Minibinder variants against yeast Mediator subunit 10

The target was subunit 10 of the Saccharomyces cerevisiae Mediator complex, which helps regulate transcription by RNA polymerase II.

Target sequence: MNGNSTNNEQLQQELATTQDQVASIIESFVELGVSIYDFPGTPEATKGMITNLQRNVDRLYKLNVRSNDPQSSLSKVDIPLEVVQYIEDGRNPDIYTREFVEAIRRSNQYQRGKMHGLKQLRDSLADKIVDEFPELKEPVEDIIKRTSPIDNVSNTH

Starting binder sequence: SKKLTPEEKETIVLKAFELLANLLQFLDNLVDKGDISNDDDDEIVEAAISIFKFIVLVMEKSN

The site was mostly helical. One side presented the target's Ile26, Phe29, Ile36, Leu53 and Leu60, and the other its Met115, Leu125, Ile129, Phe133 and Ile143, with charged residues scattered alongside. The 63-residue binder engaged both sides using two helices joined by a loop. All structures and binding changes described here were computational predictions, and none was measured.

1. With F54M, affinity for the target was predicted to stay about level. In the binder's second helix, Phe54 had rested against the target's Phe29, Leu32, Ile36 and Leu53. Methionine kept the first three, suggesting that a flexible hydrophobic chain could do most of the ring's work. The starting design was retained.

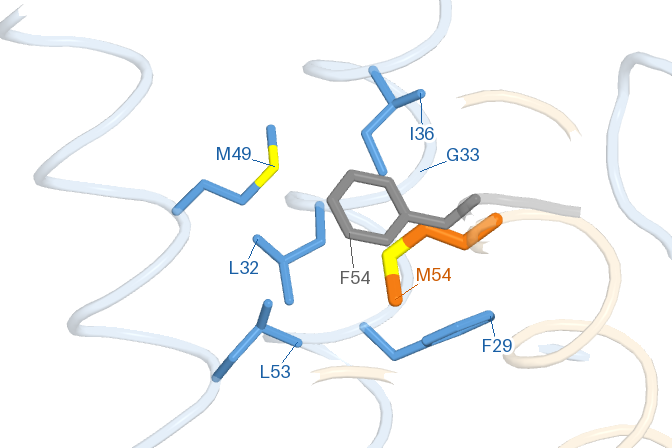
F54M beside the target's Phe29, Leu32, Ile36 and Leu53, with the old side chain gray, the new one orange and target residues blue. These views use one predicted model apiece and draw its polar contacts as dashes; the discussion ignores those that don't recur across predictions.

2. The D28E, D40L, S50E mutant was modelled as a slightly better binder than the starting design. Binder Glu28 preserved a salt bridge to target Lys119, and binder Glu50 stayed at the fringe. Leu40, early in the second helix, settled against the target's Thr18 and Gln19, where aspartate had only grazed Gln19. That packing may have helped, though its effect was not isolated. All three edits were carried forward.

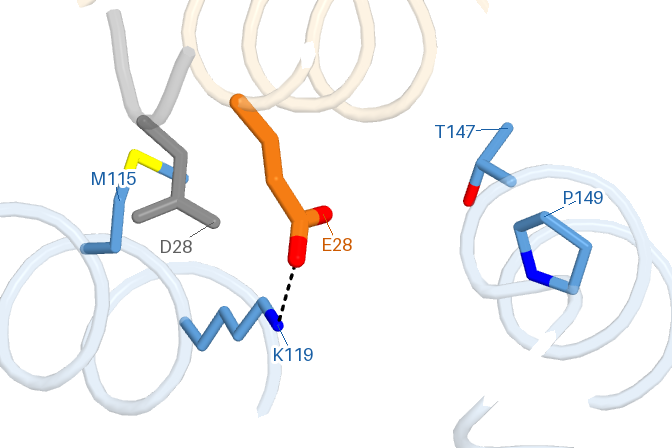
D28E with the target's Met115, Lys119, Thr147 and Pro149.

3. In the F17Y, L30H mutant, predicted binding was weaker than in the best design so far. Binder Tyr17 kept the contacts of phenylalanine, including target Leu125, Ile129, Val140 and Ile143, and hydrogen-bonded to the backbone of target Arg122. Binder His30 added hydrogen bonds around target Ser67 and Leu74, where leucine had lacked a steady partner. Burying polar groups may have cost more than these bonds repaid. Neither edit was kept.

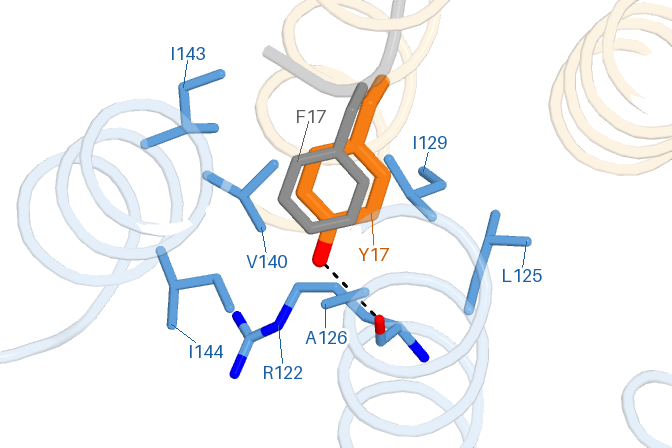
F17Y among the target's Arg122, Leu125, Ile129, Val140 and Ile143.

4. K9I with F26D was a computed loss for binding. Binder position 9 touched target Phe133 with either side chain. Binder Phe26 had reached the target's Thr18, Leu63, Asn64 and Ser67, but aspartate reached only Leu63 and Asn64. Exchanging a broad ring for a small charge beside a leucine was the likelier cause, and the pair was dropped.

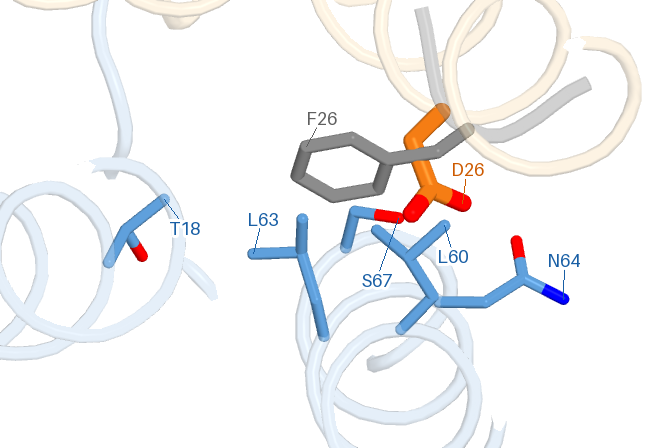
F26D near the target's Thr18, Leu63, Asn64 and Ser67.

5. The predicted outcome for P6K with D35A, against the best design so far, was a gain. Binder Pro6 had only brushed target Phe133, whereas lysine lay against it and formed a salt bridge with target Glu135. In the binder's connecting loop, Ala35 met target Val77, replacing an aspartate that made little contact. Better charge pairing and a less polar loop could each have contributed. Both edits were carried forward.

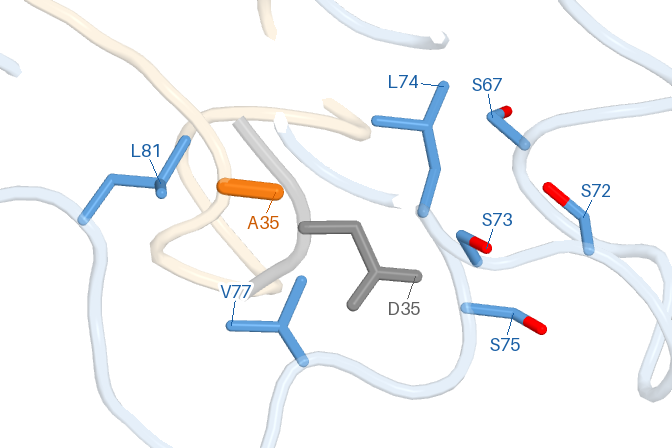
D35A near the target's Leu74, Ser75, Val77 and Leu81.

6. With K2S, D32E and V58I, affinity was expected to fall. Binder Ser2 and Glu32 made only glancing contacts, and binder Ile58 touched target Ile36 as valine had. These local contacts did not explain the decline, although elsewhere binder Lys6 lost its salt bridge and binder Gly34 lost a backbone hydrogen bond to target Leu81. The edits were discarded.

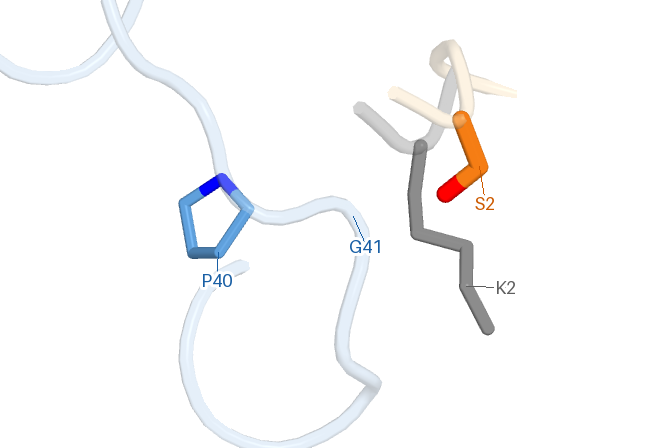
K2S beside the target's Pro40 and Gly41.

7. The K15N mutant was predicted to bind about as well as the best design so far. The shorter asparagine, in the first helix, stayed against target Leu53 but gave up lysine's hydrogen bond to target Gln54. That bond apparently added little, perhaps because water could satisfy both partners. The binder kept Lys15.

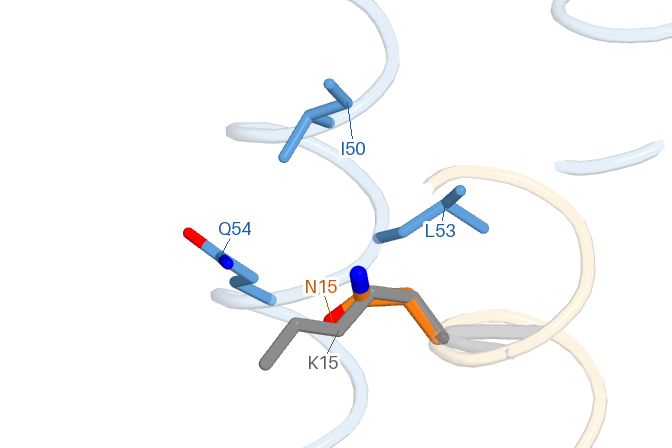
K15N with the target's Ile50, Leu53 and Gln54.

8. In the L40E mutant, the modelled hold on the target was weaker than in the best design so far. Binder Glu40 gained a hydrogen bond to target Gln19 but lost leucine's contact with target Thr18. This single edit suggested that nonpolar packing suited the spot better than an acid, even beside polar neighbours. Leucine stayed.

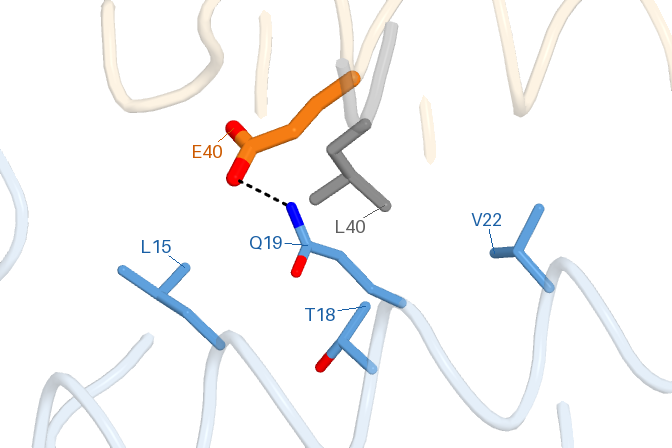
L40E with the target's Leu15, Thr18, Gln19 and Val22.

9. Together, L19I, E28F and D41I were roughly neutral for predicted binding. Binder Ile19 added target Leu53 to leucine's contacts. Binder Phe28 and Ile41 remained against the target but surrendered salt bridges to its Lys119 and Lys114, respectively. Added hydrophobic contact may have balanced the lost charge pairs. None of the edits was adopted.

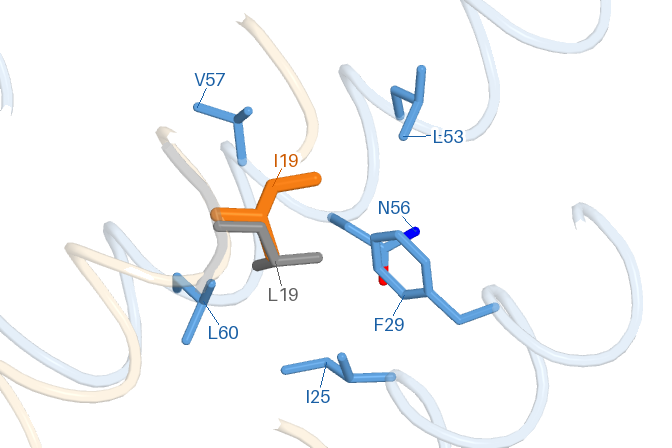
L19I among the target's Phe29, Leu53, Asn56, Val57 and Leu60.

10. The computed outcome for N22Q, L24I and A47T, relative to the best design so far, was a wash. Binder Gln22 reached farther than asparagine, hydrogen-bonding to the backbone of target Tyr61. Binder Ile24 lost leucine's contact with target Met115, while binder Thr47 met target Ile26 as alanine had. These small shifts may have cancelled, and the edits were set aside.

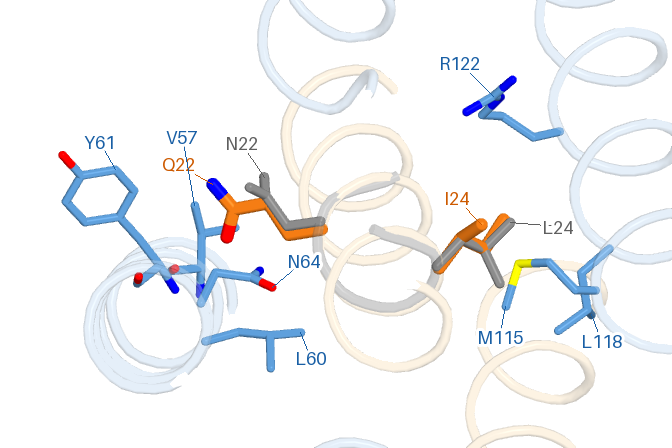
N22Q and L24I with the target's Leu60, Tyr61, Asn64, Met115, Leu118 and Arg122.

11. With S1I and E43I, affinity was predicted to hold about steady. Binder Ile1 found target Phe39, which serine had not reliably touched. Binder Ile43 turned glutamate's faint contacts with the target's Gln19, Val22, Ala23 and Ile26 into firmer packing. Losses elsewhere, including binder Leu40's contact with target Thr18, possibly offset this. Neither edit went forward.

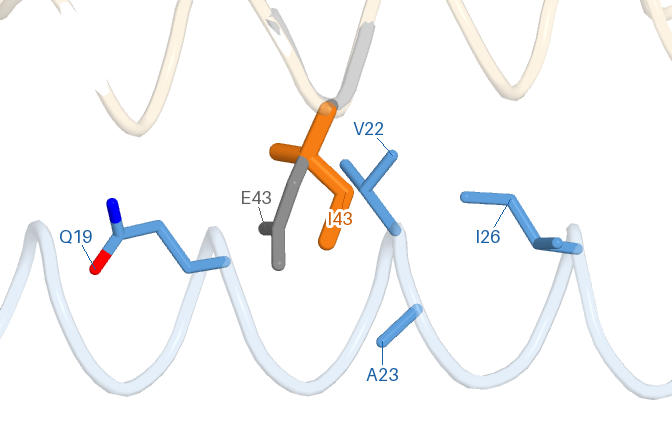
E43I beside the target's Gln19, Val22, Ala23 and Ile26.

12. The T11V, N22F mutant was modelled as about as good a binder as the best design so far. Binder Val11, similar in shape to threonine, still touched target Ile50. Binder Phe22 kept target Leu60 and added target Thr147, but lost a backbone hydrogen bond to target Asn64. Greater hydrophobicity seemed to offer no net benefit here, and the pair was left out.

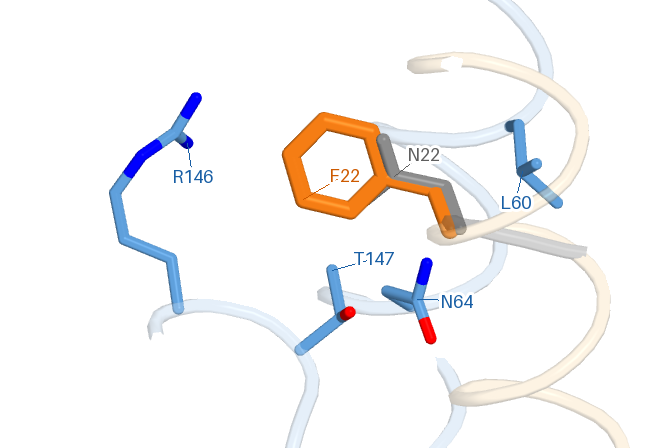
N22F with the target's Leu60, Asn64, Arg146 and Thr147.

13. In the M59K mutant, predicted binding was stronger than in the best design so far. Near the end of the binder's second helix, Met59 had lain against the target's Lys128, Ile129 and Glu132. Lysine preserved the first two contacts and formed a salt bridge with the glutamate. It probably helped by combining a long hydrocarbon stem with a complementary charge. The edit was carried forward.

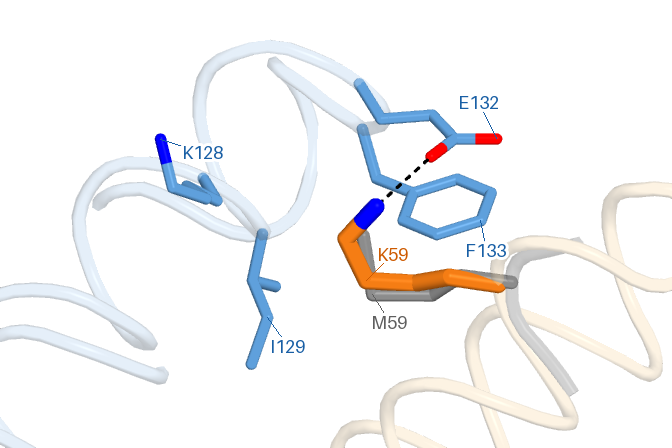
M59K beside the target's Lys128, Ile129 and Glu132.

14. F26H with D41H was approximately neutral for computed binding. Binder His26 lost target Thr18 but kept target Leu60, Leu63 and Asn64, hydrogen-bonding to the last. Binder His41 traded a salt bridge for packing against the target's Tyr110, Gln111 and Lys114 and a hydrogen bond to the Gln111 backbone. Compared with mutant 4, this hinted that binder position 26 accepted another ring more readily than an acid. Neither edit was kept.

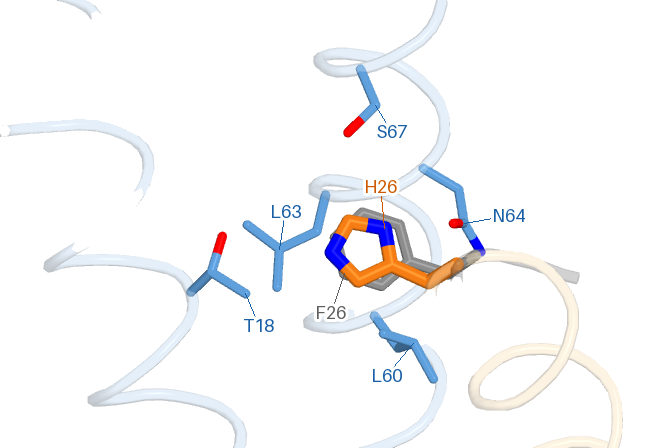
F26H near the target's Thr18, Leu60, Leu63 and Asn64.

15. The predicted outcome for K33N, A35D and I36D, against the best design so far, was a large loss. Binder position 33 remained peripheral. In the connecting loop, Asp35 lost alanine's packing against target Leu74 and Val77, while Asp36 hydrogen-bonded to target Ser107 in place of isoleucine's light contacts. Two adjacent acids may have suited this partly hydrophobic patch poorly or disturbed the loop. All three edits were rejected.

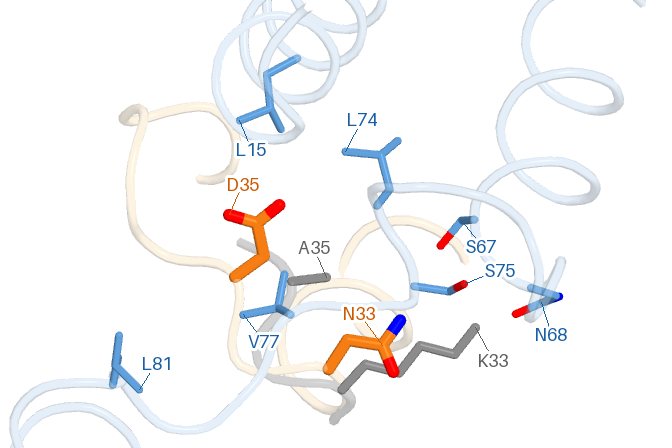
K33N and A35D near the target's Ser67, Leu74, Ser75 and Val77.

16. With K6V, I44M and F54V, affinity was expected to decrease. Binder Val6 lost both the contact with target Phe133 and the salt bridge to target Glu135. Binder Met44 still touched target Val22, but the small Val54 no longer reached target Ile36 or Leu53. Either shortened side chain could have been responsible, and the mutant was dropped.

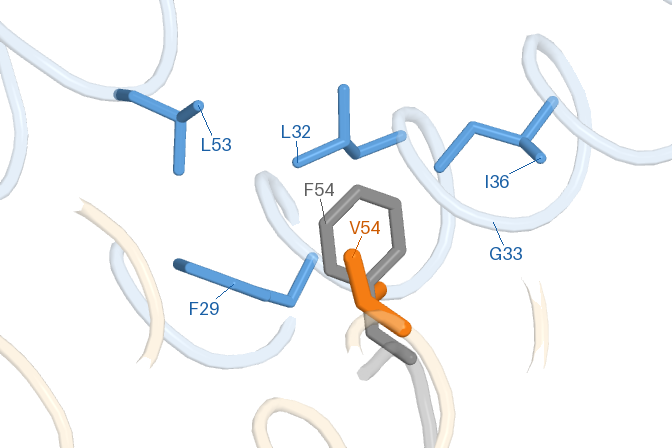
F54V with the target's Phe29, Leu32, Ile36 and Leu53.

17. The N22E, K59M mutant was predicted to bind about as well as the best design so far. Restoring binder Met59 removed the salt bridge to target Glu132, while binder Glu22 kept target Leu60 and gained a bridge to target Arg146. Since lysine had outranked methionine in mutant 13, the new charge pair plausibly compensated for the old. The best design so far was unchanged.

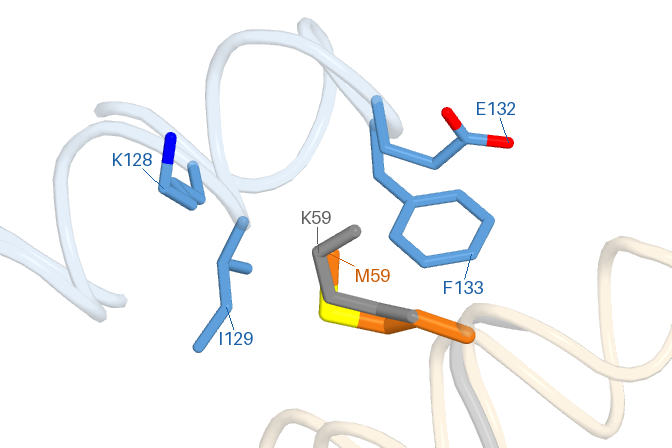
K59M beside the target's Lys128, Ile129 and Glu132.

18. L19V with N22E and K59M was a predicted gain for binding. The same exchange of salt bridges occurred, and binder Val19 kept target Phe29 and Asn56 while releasing target Val57 and Leu60. Only L19V separated this mutant from the previous one, so it made the difference in this background. Its reduced contacts did not explain why, though a smaller side chain may have let the first helix settle more comfortably. All three edits were kept.

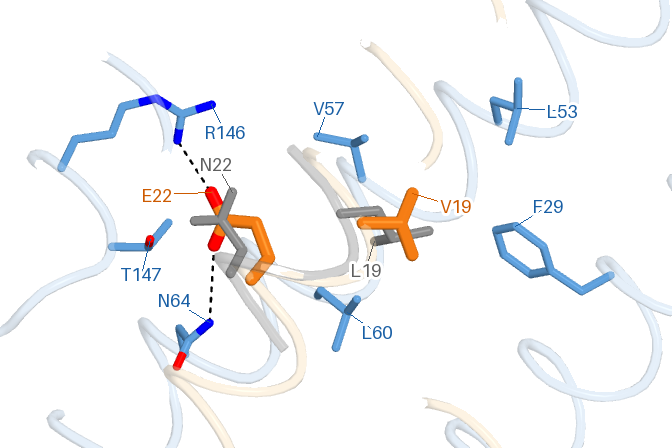
L19V and N22E with the target's Phe29, Val57, Leu60, Asn64 and Arg146.

Mutant 18 was the best design overall, with a confidently modelled interface and predicted binding far better than that of the start. It differed from the starting design by P6K, L19V, N22E, D28E, D35A, D40L and S50E.

Final binder sequence: SKKLTKEEKETIVLKAFEVLAELLQFLENLVDKGAISNDLDDEIVEAAIEIFKFIVLVMEKSN

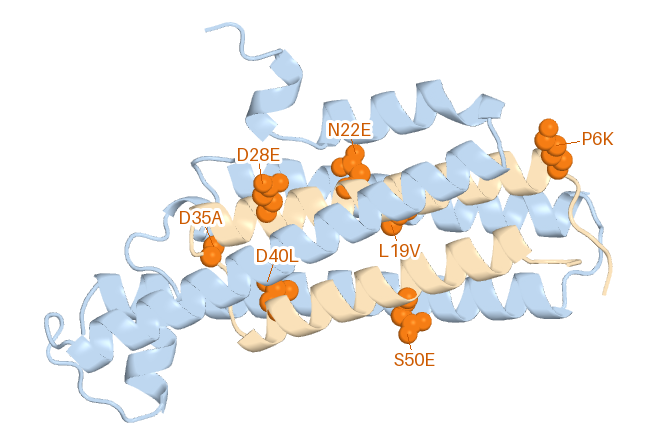
The whole final complex, with the target pale blue, the binder pale orange and side chains that differ from the start as orange spheres.

The predictions favored a hydrophobic core spread across both binder helices. Phe17 sat among the target's Ile129, Val140 and Ile143, Phe26 against its Leu63 and Asn64, and Phe54 against its Phe29, Leu32 and Ile36. Methionine was tolerated at binder position 54, as was histidine at 26 alongside another edit. Valine was preferred to leucine at 19 in the final background, leucine to glutamate at 40, and the leading designs carried a small, nonpolar Ala35 in the loop.

Around that core, the predictions favored complementary charges. Binder Lys59 opposite target Glu132 helped on its own, although the final design lacked it and it was never combined with Val19 and Glu22. Binder Lys6 near target Phe133 and Glu135, and binder Glu22 opposite target Arg146, had support only from combined edits. The binder's acids at 28 and 41 paired with target Lys119 and Lys114 but appeared replaceable.

The predictions argued against glutamate at binder position 40. With less certainty about individual edits, they also disfavored aspartates at 26, 35 and 36, the more polar Tyr17 and His30 together, and valines at 6 and 54. Extra hydrogen bonds or added hydrophobic contact did not reliably improve modelled binding.